Q: The target is a bacterial ACT domain-containing protein.

Target sequence: MAVQIKPVTLWRVEVPNEPGVLARTLEPLASARADLQVVMGYRFSGDRSRGAIEVAPVSGARATKAAGAAGLSQSGIPALRIEGDNRVGLGHAIASALAEAGINIDFVVAQVSGGRYSAIFGFDNEEALRRAAPILRRVARVAAPIAGRKSAARKSRKATRKRARR

Starting minibinder: SRFMTIKIPGNDIVVDKSELKYSEKEGLLVLVVTDKKTGKRYEAFFMSKDDDDEKNPDNVDFLAAKELPPQ

Modelled complex:
Amino acid sequence: MAVQIKPVTLWRVEVPNEPGVLARTLEPLASARADLQVVMGYRFSGDRSRGAIEVAPVSGARATKAAGAAGLSQSGIPALRIEGDNRVGLGHAIASALAEAGINIDFVVAQVSGGRYSAIFGFDNEEALRRAAPILRRVARVAAPIAGRKSAARKSRKATRKRARR
Amino acid sequence: SRFMTIKIPGNDIVVDKSELKYSEKEGLLVLVVTDKKTGKRYEAFFMSKDDDDEKNPDNVDFLAAKELPPQ
């Protein structure tokens, strides 16, 4: 499957770390029928009483108004969403390639579902994002697609060892 | 379509994809555009969706734009 790499704008609000805060934050977006593709919620490591909620995408006037009503604003951190076929070691390969290029990762969230790798990488600035995009594309494609290879593993498993005693 | 709309701060700009040029330095397709409302110029960056040819401008995603200094 093709690798997809697109910029993403996360919308963020800092919130008290308490039961119900995520439901309250998402309620205006749900009422506006925003089709959220990313929802992140986390607490601050240095202050257990506070956390943040980040969502994406917020697109169109209805969703934008709802996000504002929820206290959300654009995070300002340039970010890329990458999606493609997962491979063992893919996350490490991406991180290594970015490090070799001197590109700092401001944040990352990644998940595999149904054999698909999906991640959001935040960068220090738009220049870092621009430099990262072709690197991500190249690294995600390094392993040949399984569908594009003929498996040699389908060789006969007939153990003809008695005939090989020659 | 030959044309696509990109979002810049405060406006949308229509881009003619046939004008995109591949930058070996950036590893991306690039075009300088002008926001007609403000006169500001931007260097816009695009990634080809063509798995076999990263220089192919026919089907692209807009990644980012950088405001250029006044001329």

A: All structures and effects on binding here are computed predictions, presumably reasonable guesses but not measurements.

Q: What does L28F/D51F do to the starting binder?

A: It is predicted to be very harmful, so the start remains the baseline. Binder L28 rests against target R130 and P134, while binder D51 touches target A2 and has a backbone hydrogen bond with target R141. With both phenylalanines, no reliable binding arrangement emerges. Their bulk may not fit, but either replacement could be responsible.

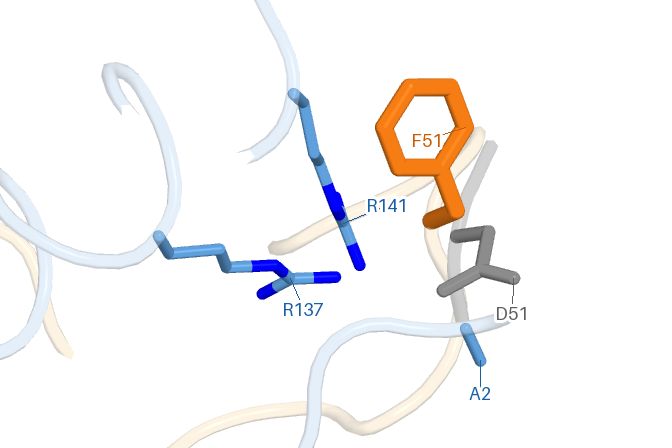
D51F is overlaid on the earlier pose near target A2, R137 and R141, with the old side chain gray, the new one orange and target residues blue. These views use one predicted model apiece and draw its polar contacts as dashes; a bond that most other predictions lack is treated as absent in the text.

Q: What about L28P/A64G?

A: Computed binding goes down sharply, and the pair is dropped. Binder L28 and A64 both lie in strands and touch target R130 in the baseline, whereas this design cannot be placed with confidence. Proline and glycine both tend to destabilize strands, which may be the reason.

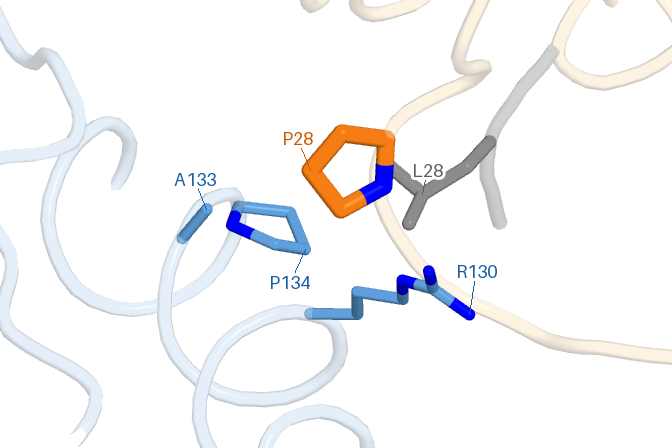
L28P is shown with target R130, A133 and P134.

Q: How does F45V/D50S fare?

A: It is predicted to be harmless but no improvement, so the baseline stands. Valine still meets target R130, and the backbone hydrogen bond at binder position 50 moves from target R137 to R141. Binder G27 takes over from S48 in bonding to target R137, and binder E43 and E54 gain salt bridges to target R130 and R137, respectively. These shifts appear to balance out.

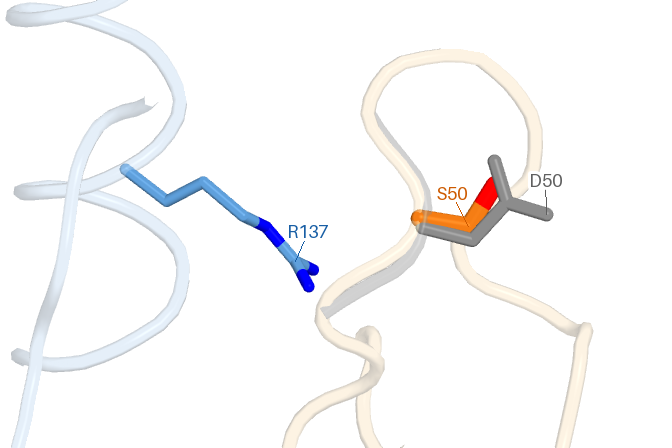
D50S appears beside target R137.

Q: And F62L?

A: Computed binding is essentially unchanged, and the replacement is not kept. Either side chain only grazes target P7, so there is probably little contact to gain or lose.

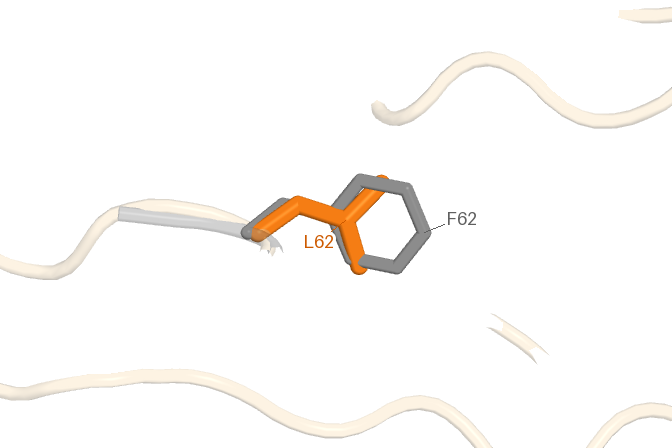
F62L is shown with no target residue near enough to draw.

Q: What happens with D51P/N59S?

A: This design is expected to be a stronger binder and becomes the baseline. In its loop, binder P51 keeps the backbone hydrogen bond to target R141 but gives up contact with target A2. Binder position 59 has no consistent contact before or after, while binder L63 now reaches target P7. Proline may stiffen the loop usefully, though neither replacement can be credited alone.

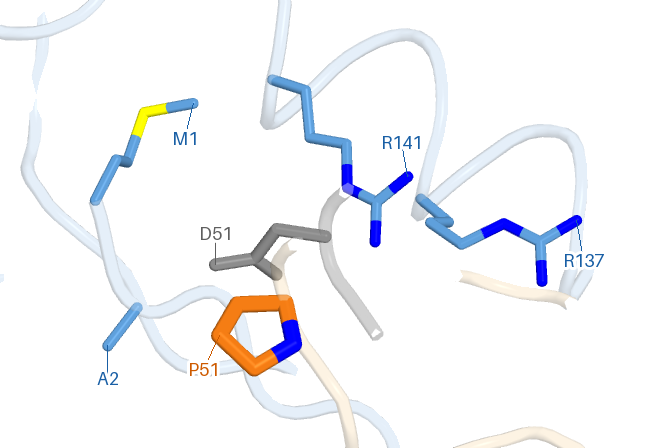
D51P is drawn with target M1, A2, R137 and R141.

Q: How does M47L/S59N compare?

A: It scores far below the baseline and is set aside. Leucine touches target I5, A133 and R137 just as methionine does. Binder D61 even gains a salt bridge to target K6, and binder L63 a contact with target A133. The contacts do not explain the drop, which could come from leucine's branched shape or from restoring binder N59.

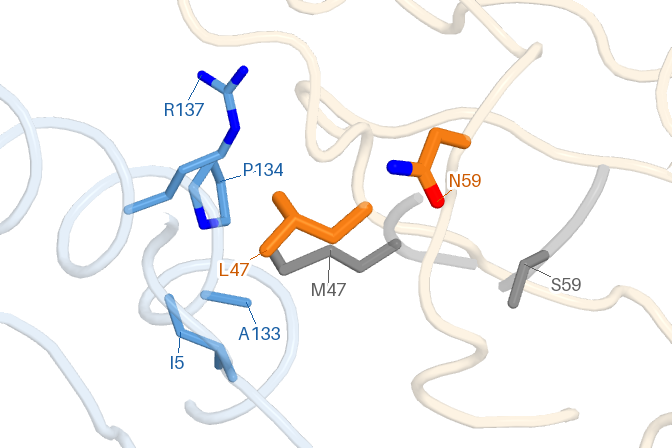
M47L/S59N is shown with target I5, A133, P134 and R137.

Q: What is the prediction for G27Y/M47I?

A: The pair is computed to be strongly unfavorable and is discarded. In the baseline, binder G27 has a backbone hydrogen bond with target R137, which binder M47 also touches. The new design has no dependable fit to the target, perhaps because a large ring and a branched side chain crowd that area.

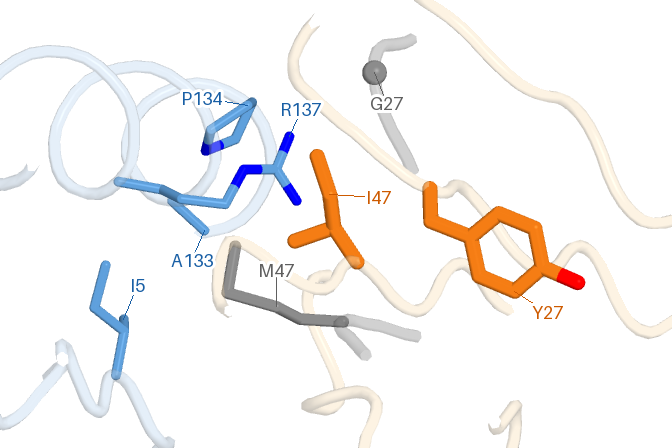
G27Y/M47I is laid onto the earlier pose beside target I5, A133, P134 and R137.

Q: What does F62Y do?

A: It scores about level with the baseline, so binder F62 stays. Tyrosine, like phenylalanine and leucine, hardly reaches target P7, suggesting that this strand position is peripheral.

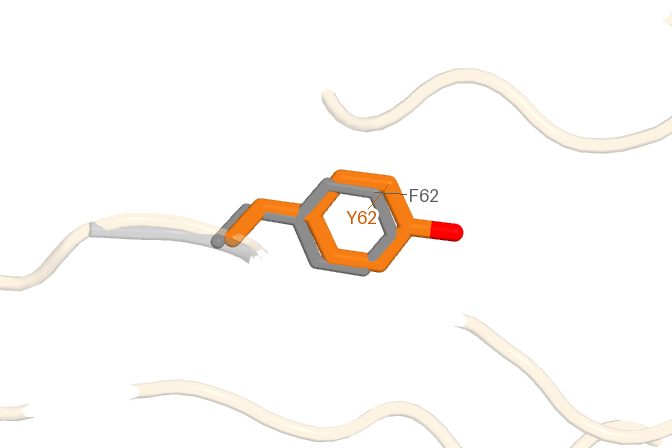
F62Y appears with no target residue in drawing range.

Q: And P51K/E54Q?

A: Computed binding goes down a long way, and neither replacement is kept. Lysine preserves the backbone hydrogen bond to target R141. Glutamine still lies against target R137 but loses glutamate's salt bridges to target R137 and R141, while binder L63 shifts from target P7 to A133. Removing a negative charge and adding a positive one near these arginines is a plausible cause.

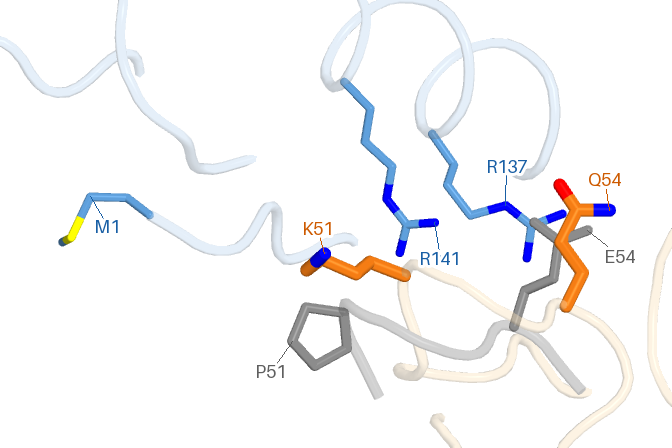
P51K/E54Q is drawn with target M1, R137 and R141.

Q: How does E26D/D61Y turn out?

A: It is predicted to be helpful, and both replacements enter the baseline. The shorter acid at binder position 26 retains the salt bridge to target R130. Tyrosine meets target K6 and P7 as aspartate does, but its ring offers their hydrocarbon portions a broader surface. Binder L28, L63 and A64 also gain contacts with target R130, L129 and E126, respectively.

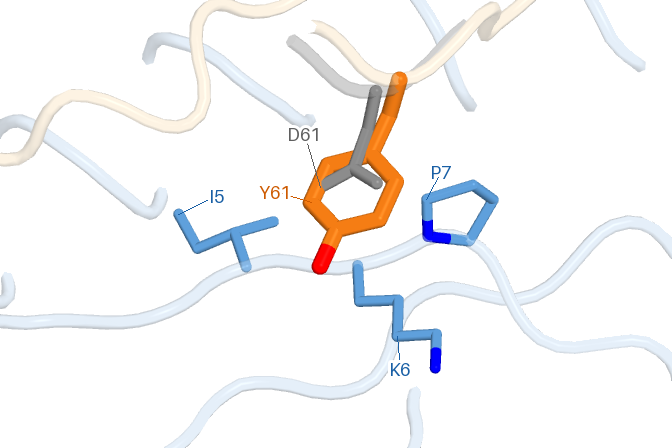
D61Y is shown with target I5, K6 and P7.

Q: What about Y61D on its own?

A: The design is expected to be a weaker binder, so tyrosine stays. Aspartate still touches target K6 and P7. Because binder D26 is unchanged, this comparison isolates position 61 and suggests that a ring suits the patch better than a small acid, despite the nearby lysine.

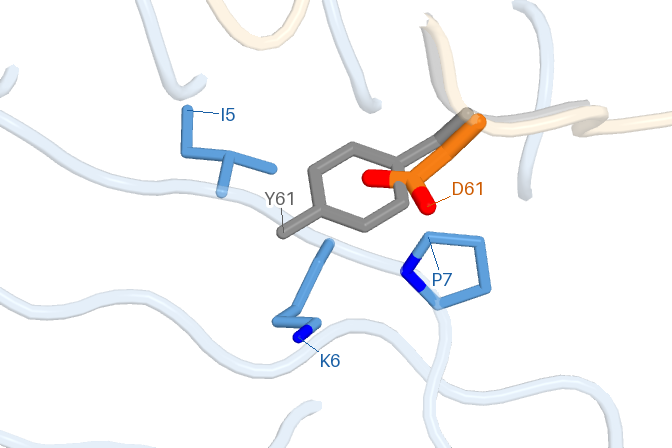
Y61D appears alongside target I5, K6 and P7.

Q: What happens with G27E/Y61D?

A: Computed binding holds roughly steady, and the baseline is retained. Binder E27 keeps the backbone hydrogen bond to target R137, adding contact with target P134 and a salt bridge to target R138. Binder D61 touches only target K6, and binder P51, L63 and A64 lose their links to target R141, L129 and E126, respectively. Since Y61D alone is unfavorable, G27E seems to compensate.

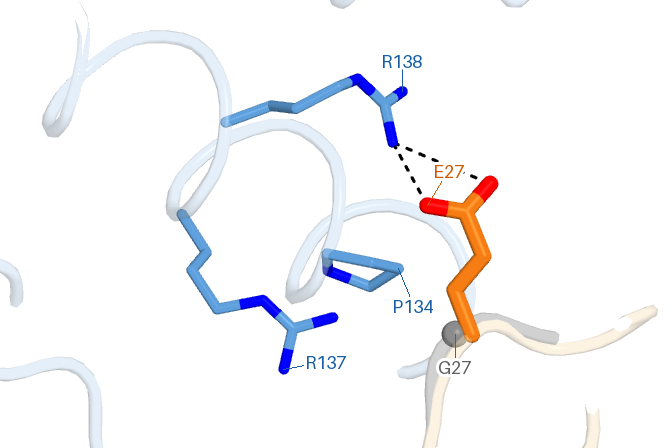
G27E is drawn with target P134, R137 and R138.

Q: How does E54W/A65K fare?

A: It is predicted to be very harmful and goes no further. In the baseline, binder E54 leans on target R137 and pairs with target R141, while binder A65 just brushes target E126. No trustworthy complex is predicted afterward. Trading the acid for a bulky ring may be the cause, but the lysine could contribute.

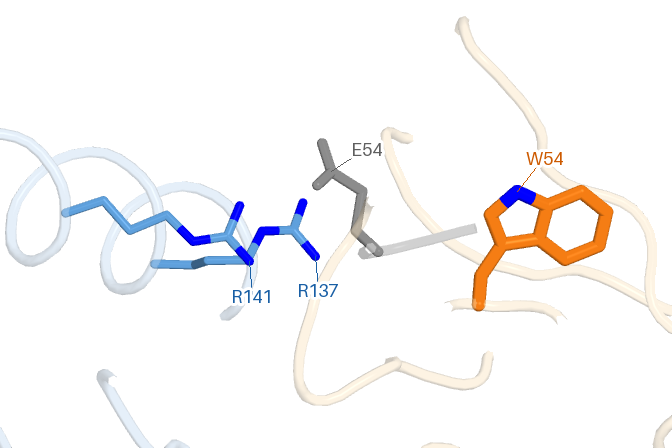
E54W is superimposed on the earlier pose near target R137 and R141.

Q: What does P9K do?

A: Computed binding goes up, making this the new baseline. Neither proline nor lysine at this binder loop position makes lasting contact with the target, so the contacts offer no explanation. An effect on the binder's fold or overall charge is possible.

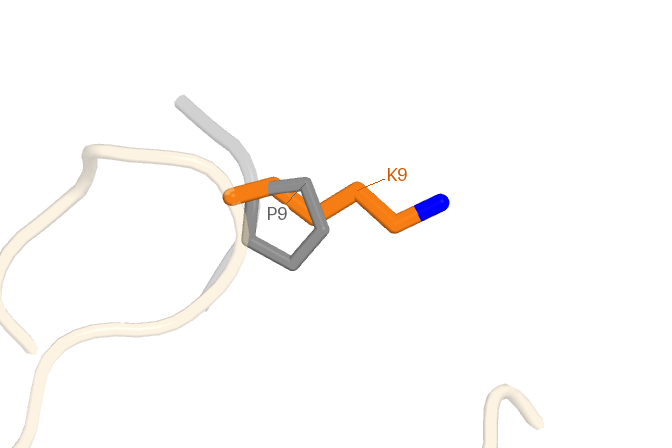
P9K is shown with no target residue close enough to include.

Q: And M47E?

A: This replacement is computed to be unfavorable, so methionine remains. Glutamate keeps contact with target I5, loses target A133, and exchanges packing against target R137 for a salt bridge. Binder Y61 also picks up target I5. The new charge pair apparently does not repay the lost nonpolar contact.

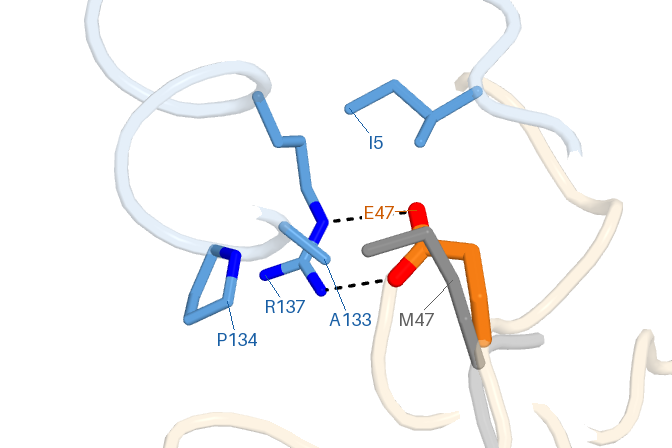
M47E is drawn with target I5, A133, P134 and R137.

Q: What comes of F45E/M47W?

A: It scores far below the baseline and is not adopted. Binder F45 normally lies against target R130, and binder M47 against target I5, A133 and R137, but this design's placement is uncertain. Tryptophan may be too large, or glutamate may disrupt the strand's nonpolar face.

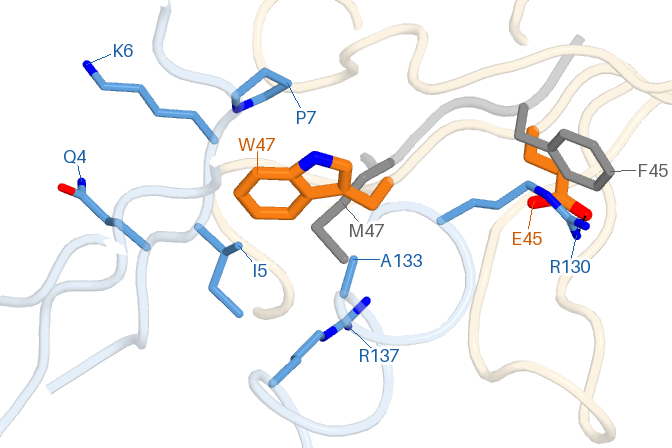
F45E/M47W appears with target Q4, I5, K6, P7, R130, A133 and R137.

Q: How about F45Q/P51E?

A: A much weaker binder is expected, so the baseline holds. There, binder F45 contacts target R130, and binder P51 touches target A2 and has its backbone hydrogen bond with target R141. With the replacements, no convincing arrangement is found. Lost nonpolar surface or a looser loop could each matter.

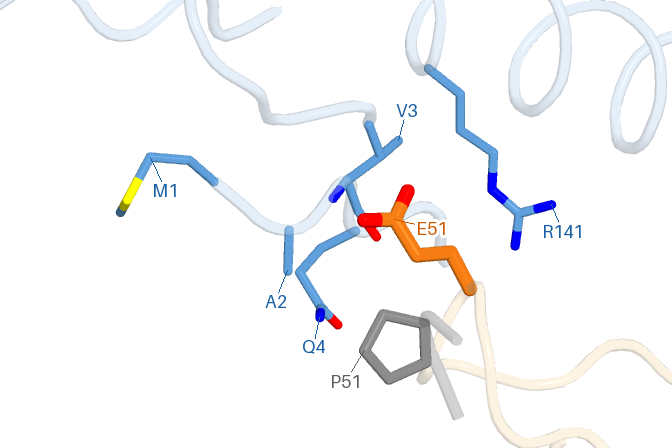
P51E is overlaid on the earlier pose with target M1, A2, V3, Q4 and R141.

Q: What is predicted for Y22H/E54H?

A: Computed binding goes down steeply, and the pair is rejected. Binder Y22 only skims target R137, whereas binder E54 rests on it and forms a salt bridge to target R141. The new contacts cannot be reliably assigned. Every design that removes this glutamate fares very poorly, which implicates its charge, although it is never replaced alone.

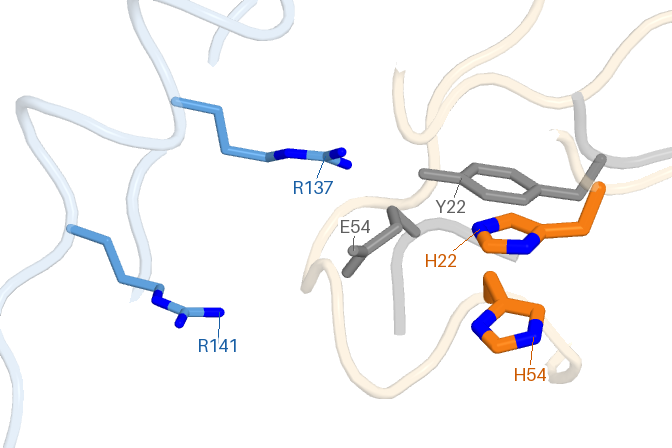
Y22H/E54H is shown with target R137 and R141.

Q: Which design is best overall?

A: The one carrying P9K/E26D/D51P/N59S/D61Y. It is expected to be a much stronger binder than the start, and its interface is predicted with confidence.

Final sequence: SRFMTIKIKGNDIVVDKSELKYSEKDGLLVLVVTDKKTGKRYEAFFMSKDPDDEKNPDSVYFLAAKELPPQ

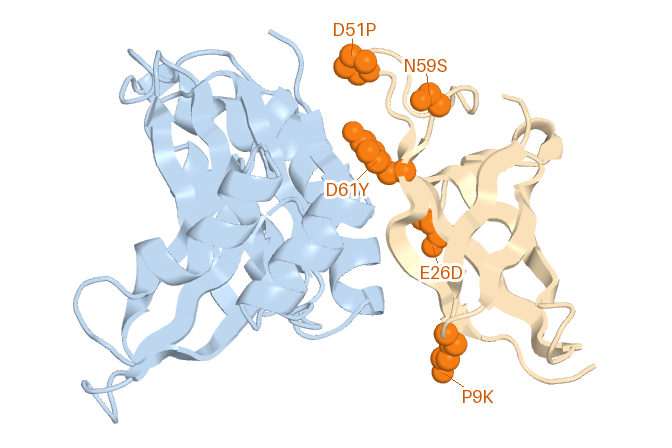
The whole final complex shows the target in pale blue and the binder in pale orange, with side chains that differ from the start as orange spheres.

Q: What does this target want from a binder?

A: The predictions favor acidic loop residues facing the target's helical arginines: binder D26 for target R130, and binder E54 for target R141. Binder G27 and P51 add backbone hydrogen bonds with target R137 and R141, respectively.

On the strands, they favor largely nonpolar side chains. Binder L28 and F45 cover target R130, with valine apparently tolerated at 45, and flexible binder M47 fits against target I5, A133 and R137. Binder Y61 supplies a ring for target K6 and P7, binder L63 meets target P7 and L129, and binder A64 meets target E126. Away from the interface, binder K9 is favored for unclear reasons.

In the binder, the predictions argue against an acid at 47 or an uncompensated one at 61. Less certainly, because the evidence comes from paired replacements, they also discourage removing E54, putting branched or bulky residues at 47 or polar ones at 45, and introducing proline or glycine into the contacting strands.